User: What surface does this nanobody cover on its target, a carrier domain-containing protein?

Target: MLIAADITALVHQEINALLAEAERPTHPTLTGSEFLHELGLNSLLLARLVIQLEMELGVDPFEEEYVISDVRTVGALSDAYVRTVEQLAATAV

Starting nanobody: QLQLVESGGGLVQAGGSMRLSCAASRNIKIDLMGWHRQAPGKQRELVAKIFMESTSYADSVKGRFTISRDNTKNTVYLQMNSLKVEDTAVYYCAAFDFRTRETYWGQGTQVTVSS

Advisor: It covers a largely nonpolar patch of helices and loops: target M1, I3 and I7 near the N terminus, L57 to V59 in the middle, and V85, L88, A89 and A92 near the C terminus. The target's acidic D6, E54 and E56 also meet the binder. Numbering is sequential along each chain and follows no antibody scheme. All structures and binding outcomes here are computed predictions, not measurements.

User: Binder R99 in CDR3 forms a salt bridge with target E54 and touches G58. Does binding get worse or better with R99K?

Advisor: Most likely neither, according to the prediction. Lysine still touches target G58 but loses the salt bridge, which suggests that this pairing adds little. The starting design remains the running best.

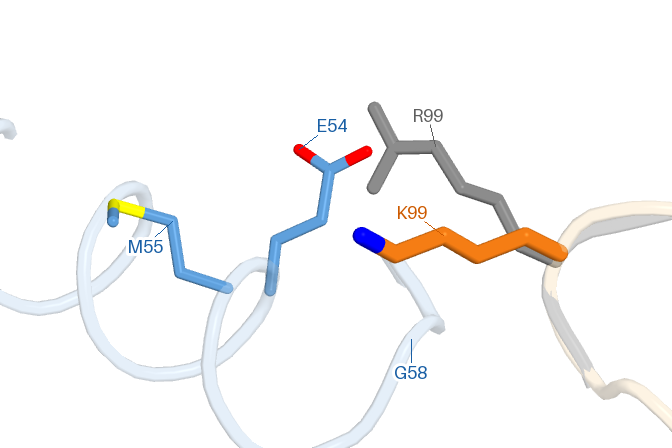
R99K near target E54, M55 and G58, with the old side chain gray, the new one orange and target residues blue. These views use one predicted model apiece and draw its polar contacts as dashes; a bond that most other predictions lack is treated as absent in the text.

User: Binder F98 in CDR3 rests against target V59, V85, L88 and A89. Does F98Y push affinity up or down?

Advisor: Far down, as predicted. The variant has no reliable bound arrangement, so its contacts are unknown. The added hydroxyl may be costly to bury among these nonpolar side chains.

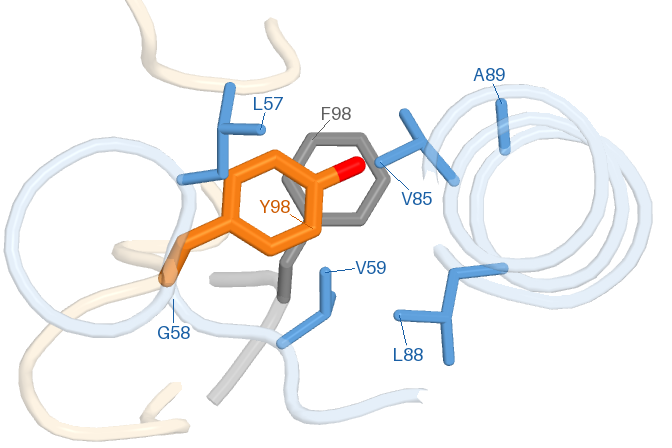
F98Y with target V59, V85, L88 and A89.

User: Binder E53 in CDR2 makes a backbone hydrogen bond to target D6, with the two negative charges close together. How does E53R affect recognition?

Advisor: Predicted recognition looks essentially the same, so the replacement is not kept. The backbone bond persists, and reversing the charge is apparently not enough to help.

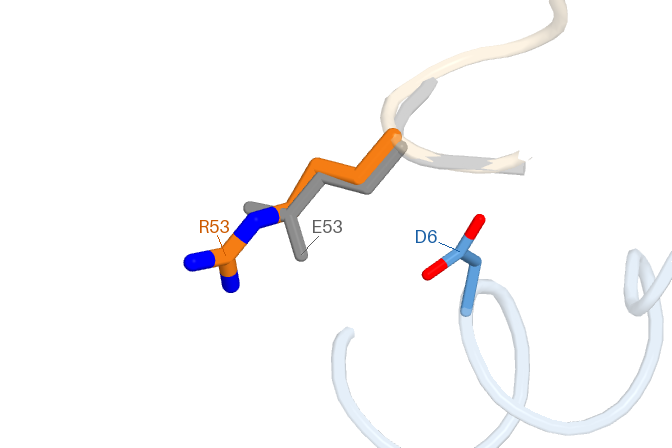
E53R beside target D6.

User: Binder I30 in CDR1 lies against target E56 and L57. What does I30E do to binding?

Advisor: It greatly weakens predicted binding, and the variant cannot be placed on the target with confidence. Glutamate probably sacrifices nonpolar contact while bringing a like charge toward target E56.

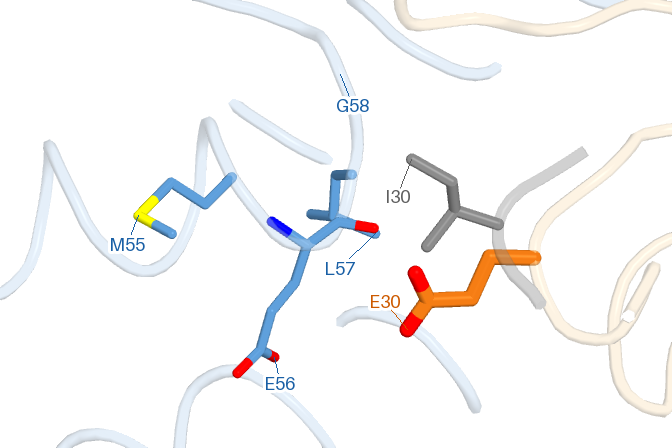
I30E with target M55, E56, L57 and G58.

User: Binder F51 in CDR2 contacts target I3, I7 and V85. Is binding worse or better with F51D?

Advisor: Much worse, the prediction says, and no dependable pose emerges. A short, charged aspartate is presumably a poor substitute for a ring covering hydrophobic residues.

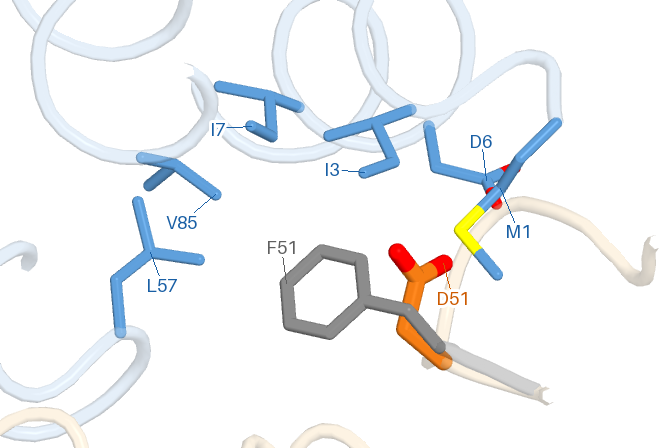
F51D laid onto the earlier design's pose, with target I3, D6, I7 and V85.

User: Back at binder E53, with its backbone bond to target D6, does E53H move affinity up or down?

Advisor: Up, in the model, and this variant becomes the running best. Histidine keeps the backbone bond and adds another hydrogen bond to target D6, while binder R99 gains one to the backbone of target M55. Since arginine also removes the negative charge without helping, histidine's shape and hydrogen bonding are the likelier explanation.

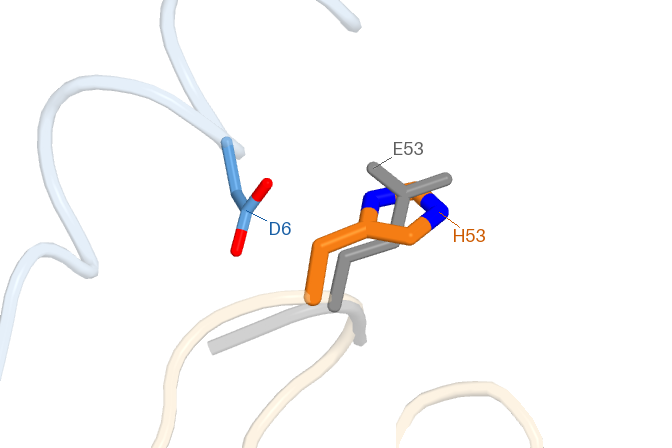
E53H beside target D6.

User: With H53 in place, binder F51 sits against target I3, I7 and V85. What is the effect of F51Y on recognition?

Advisor: Predicted recognition improves, and Y51 joins the running best. The ring keeps target I3 and V85, loses I7, and gains a hydrogen bond to the backbone of L57. Tyrosine plausibly preserves aromatic packing while offering a polar group.

Other shifts may contribute. Binder K29 gains a salt bridge with target E56, binder I30 reaches target G58, and binder M52 reaches target L10. Binder H53 loses its added hydrogen bond, and R99 lets go of target M55 and G58.

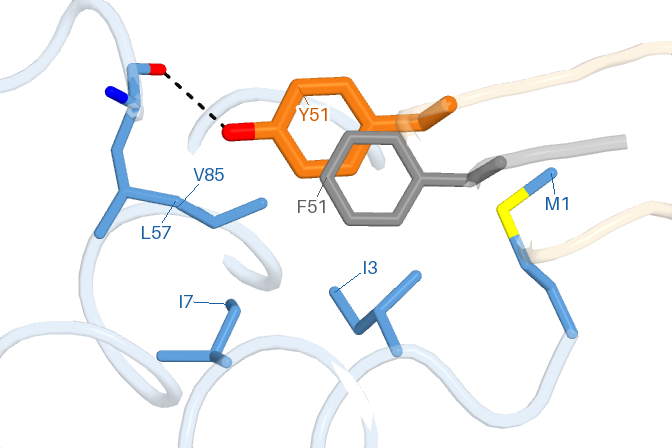
F51Y with target I3, I7, L57 and V85.

User: Binder S54 in CDR2 touches target M1 and I3, and hydrogen-bonds to D6 and the backbone of L2. What does S54V do to binding?

Advisor: It is expected to weaken binding. Valine touches target M1, I3 and D6 but makes none of those hydrogen bonds, and binder M52 loses target D6 and L10. The small serine with its hydroxyl seems better suited to this polar spot.

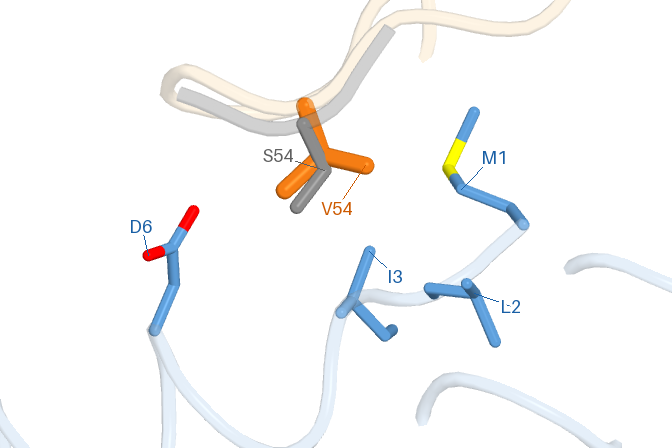
S54V with target M1, L2, I3 and D6.

User: Binder F96 in CDR3 leans on target L88 and A92. Does binding get worse or better with F96M?

Advisor: Worse, by the prediction. Methionine keeps target A92 but loses L88, suggesting that the broad ring covers this surface better. Binder R101 also loses a salt bridge with target E64. New contacts from binder H36 to target V93 and binder R99 to target G58 do not compensate.

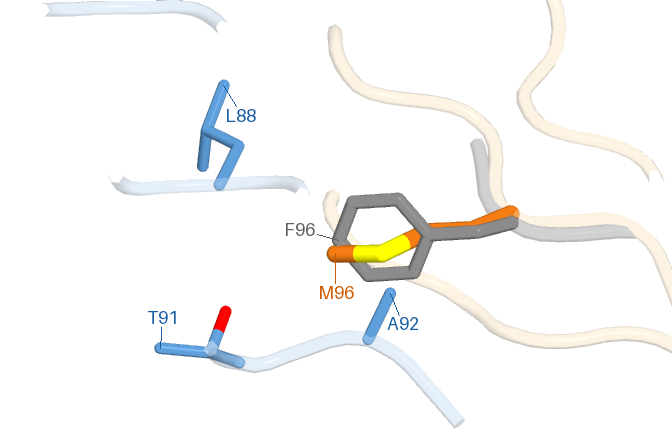
F96M with target L88, T91 and A92.

User: Binder I30 now touches target E56, L57 and G58. Does I30F push affinity up or down?

Advisor: Predicted affinity goes up, so F30 joins Y51 and H53 in the running best. The ring keeps target E56 and L57 and trades G58 for L10, probably spanning more hydrophobic surface.

Binder L32 gains target M1, binder Y51 gains target I7, and binder H53 recovers its extra bond to target D6. The improvement comes despite the loss of binder K29's salt bridge, Y51's hydrogen bond and M52's contact with target L10, so none of these appears essential.

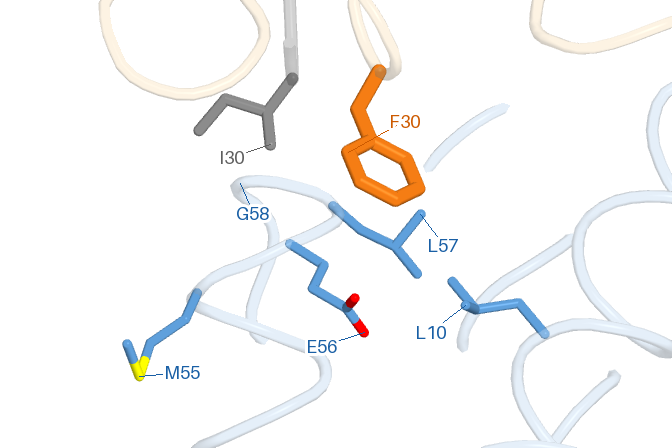
I30F with target L10, E56, L57 and G58.

User: Given that binder F30 covers target L10, E56 and L57, how does F30R affect recognition?

Advisor: Modelled recognition suffers. Arginine lies along target E56, forming a salt bridge and a hydrogen bond to its backbone, but gives up L10 and L57. Binder F98 also loses target G58. Covering the leucines seems worth more than pairing the charge.

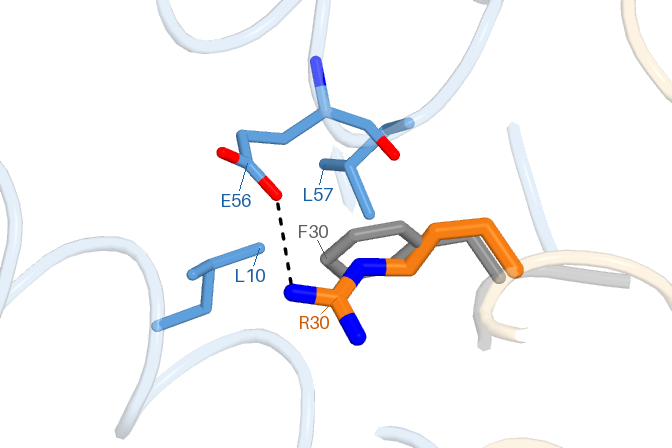
F30R with target L10, E56 and L57.

User: Binder F98 nestles among target G58, V59, V85, L88 and A89. What does F98L do to binding?

Advisor: It sharply weakens predicted binding. Leucine keeps target V59, V85 and L88 but misses G58 and A89. Binder F30 loses target L10, although binder S54 gains contact with target L2 and a bond to the backbone of I3. Taken with F98Y, this suggests a site that needs a full ring without a polar tip.

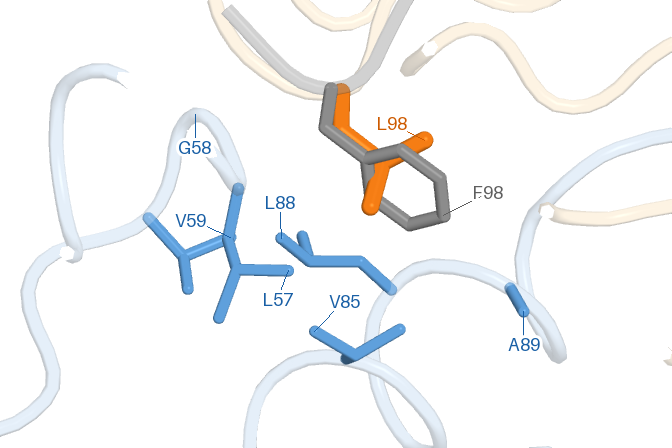
F98L with target G58, V59, V85, L88 and A89.

User: Binder T103 in CDR3 only grazes target V93. Is binding worse or better with T103I?

Advisor: Worse, in the prediction. Isoleucine makes contact with target A92, and the contacts do not explain the decline.

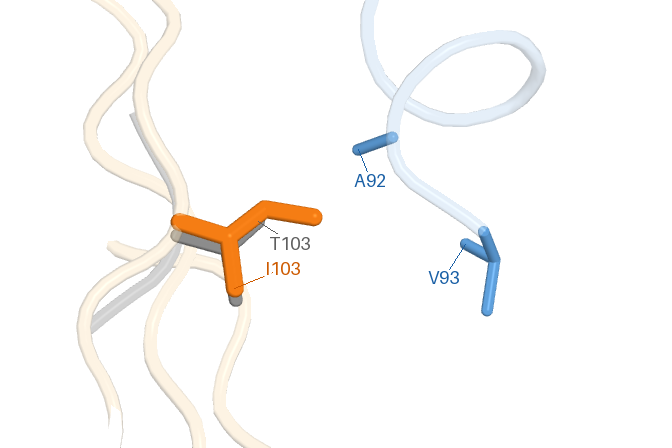
T103I with target A92 and V93.

User: Binder S56 in CDR2 touches target M1. Does S56D send affinity up or down?

Advisor: Neither direction, it seems from the model, so the running best keeps serine. Aspartate has no consistent contact with the target, implying that this touch on M1 matters little.

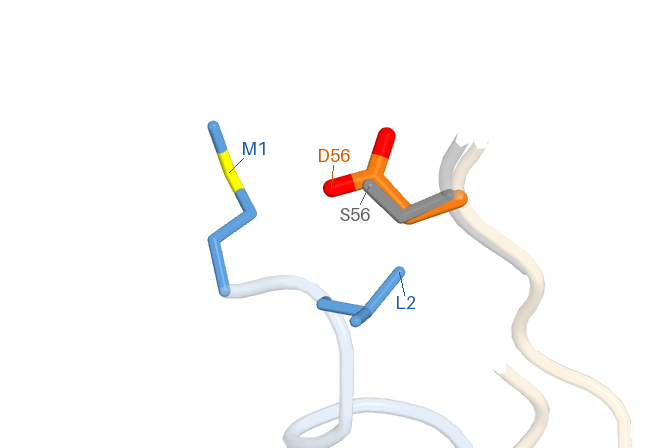
S56D with target M1 and L2.

User: Binder I50 in CDR2 just brushes target M1. What effect does I50Y have on recognition?

Advisor: Predicted recognition suffers badly. Tyrosine finds no stable partner on the target, and binder F30, Y51 and M52 lose target L10, I7 and D6, respectively. Binder Y51 and M52 instead engage target L57, and binder R101 pairs with target E64. The bulky ring may act indirectly, by displacing the binding loops.

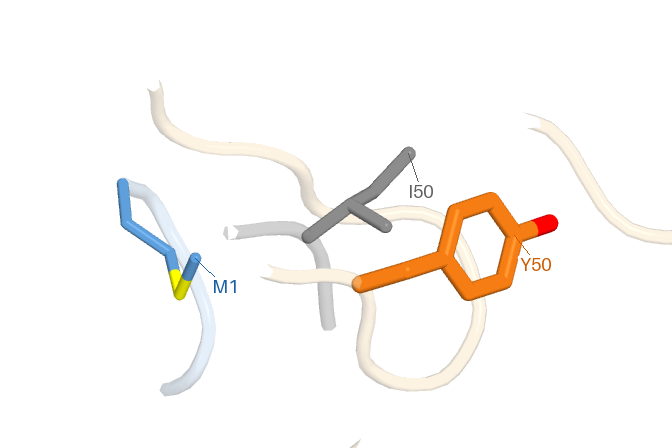
I50Y near target M1.

User: Binder Y51 lies across target M1, I3, I7 and V85. What does Y51V do to binding?

Advisor: It greatly weakens computed binding. Valine retains only target I3. Binder L32 and K49 lose target M1, and binder S54 loses its bond to target L2, though binder M52 picks up target I7. Being hydrophobic is apparently insufficient here without the reach of a ring.

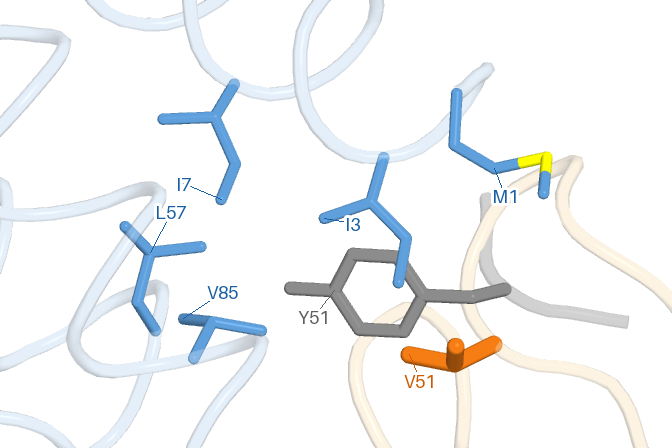
Y51V with target M1, I3, I7 and V85.

User: Which design is best overall?

Advisor: The one carrying I30F, F51Y and E53H, which is predicted to bind far better than the start and has a confidently modelled interface.

Its sequence: QLQLVESGGGLVQAGGSMRLSCAASRNIKFDLMGWHRQAPGKQRELVAKIYMHSTSYADSVKGRFTISRDNTKNTVYLQMNSLKVEDTAVYYCAAFDFRTRETYWGQGTQVTVSS

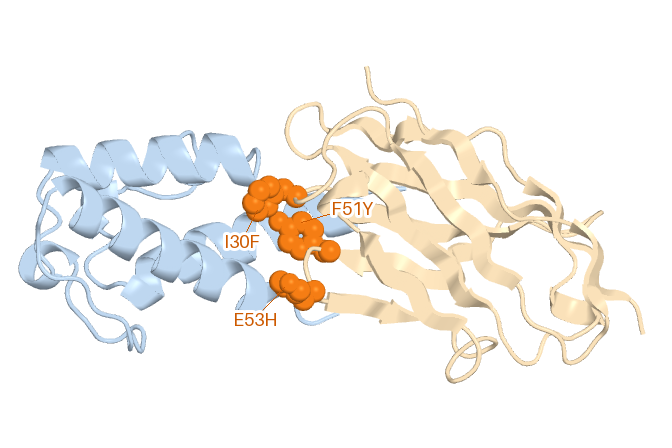
The final complex, with the target pale blue, the binder pale orange and the side chains changed by I30F, F51Y and E53H as orange spheres.

User: What does this target want from a binder?

Advisor: The predictions favor aromatic rings over its nonpolar surface: binder F30 on target L10 and L57, binder Y51 on target M1, I3, I7 and V85, binder F96 on target L88 and A92, and binder F98 among target V59, V85, L88 and A89. Around target D6 and the backbone of L2, they favor the hydrogen bonding supplied by binder H53 and S54.

In the binder, they argue against either charge at 30, aspartate or valine at 51, valine at 54, methionine at 96, and an added hydroxyl or smaller side chain at 98. Tyrosine at 50 and isoleucine at 103 are also best avoided, although the original residues hardly meet the target. Matching the target's acids with positive charge brings no predicted gain by itself, while well-fitted rings and hydrogen bonds to target D6 appear to carry the interface.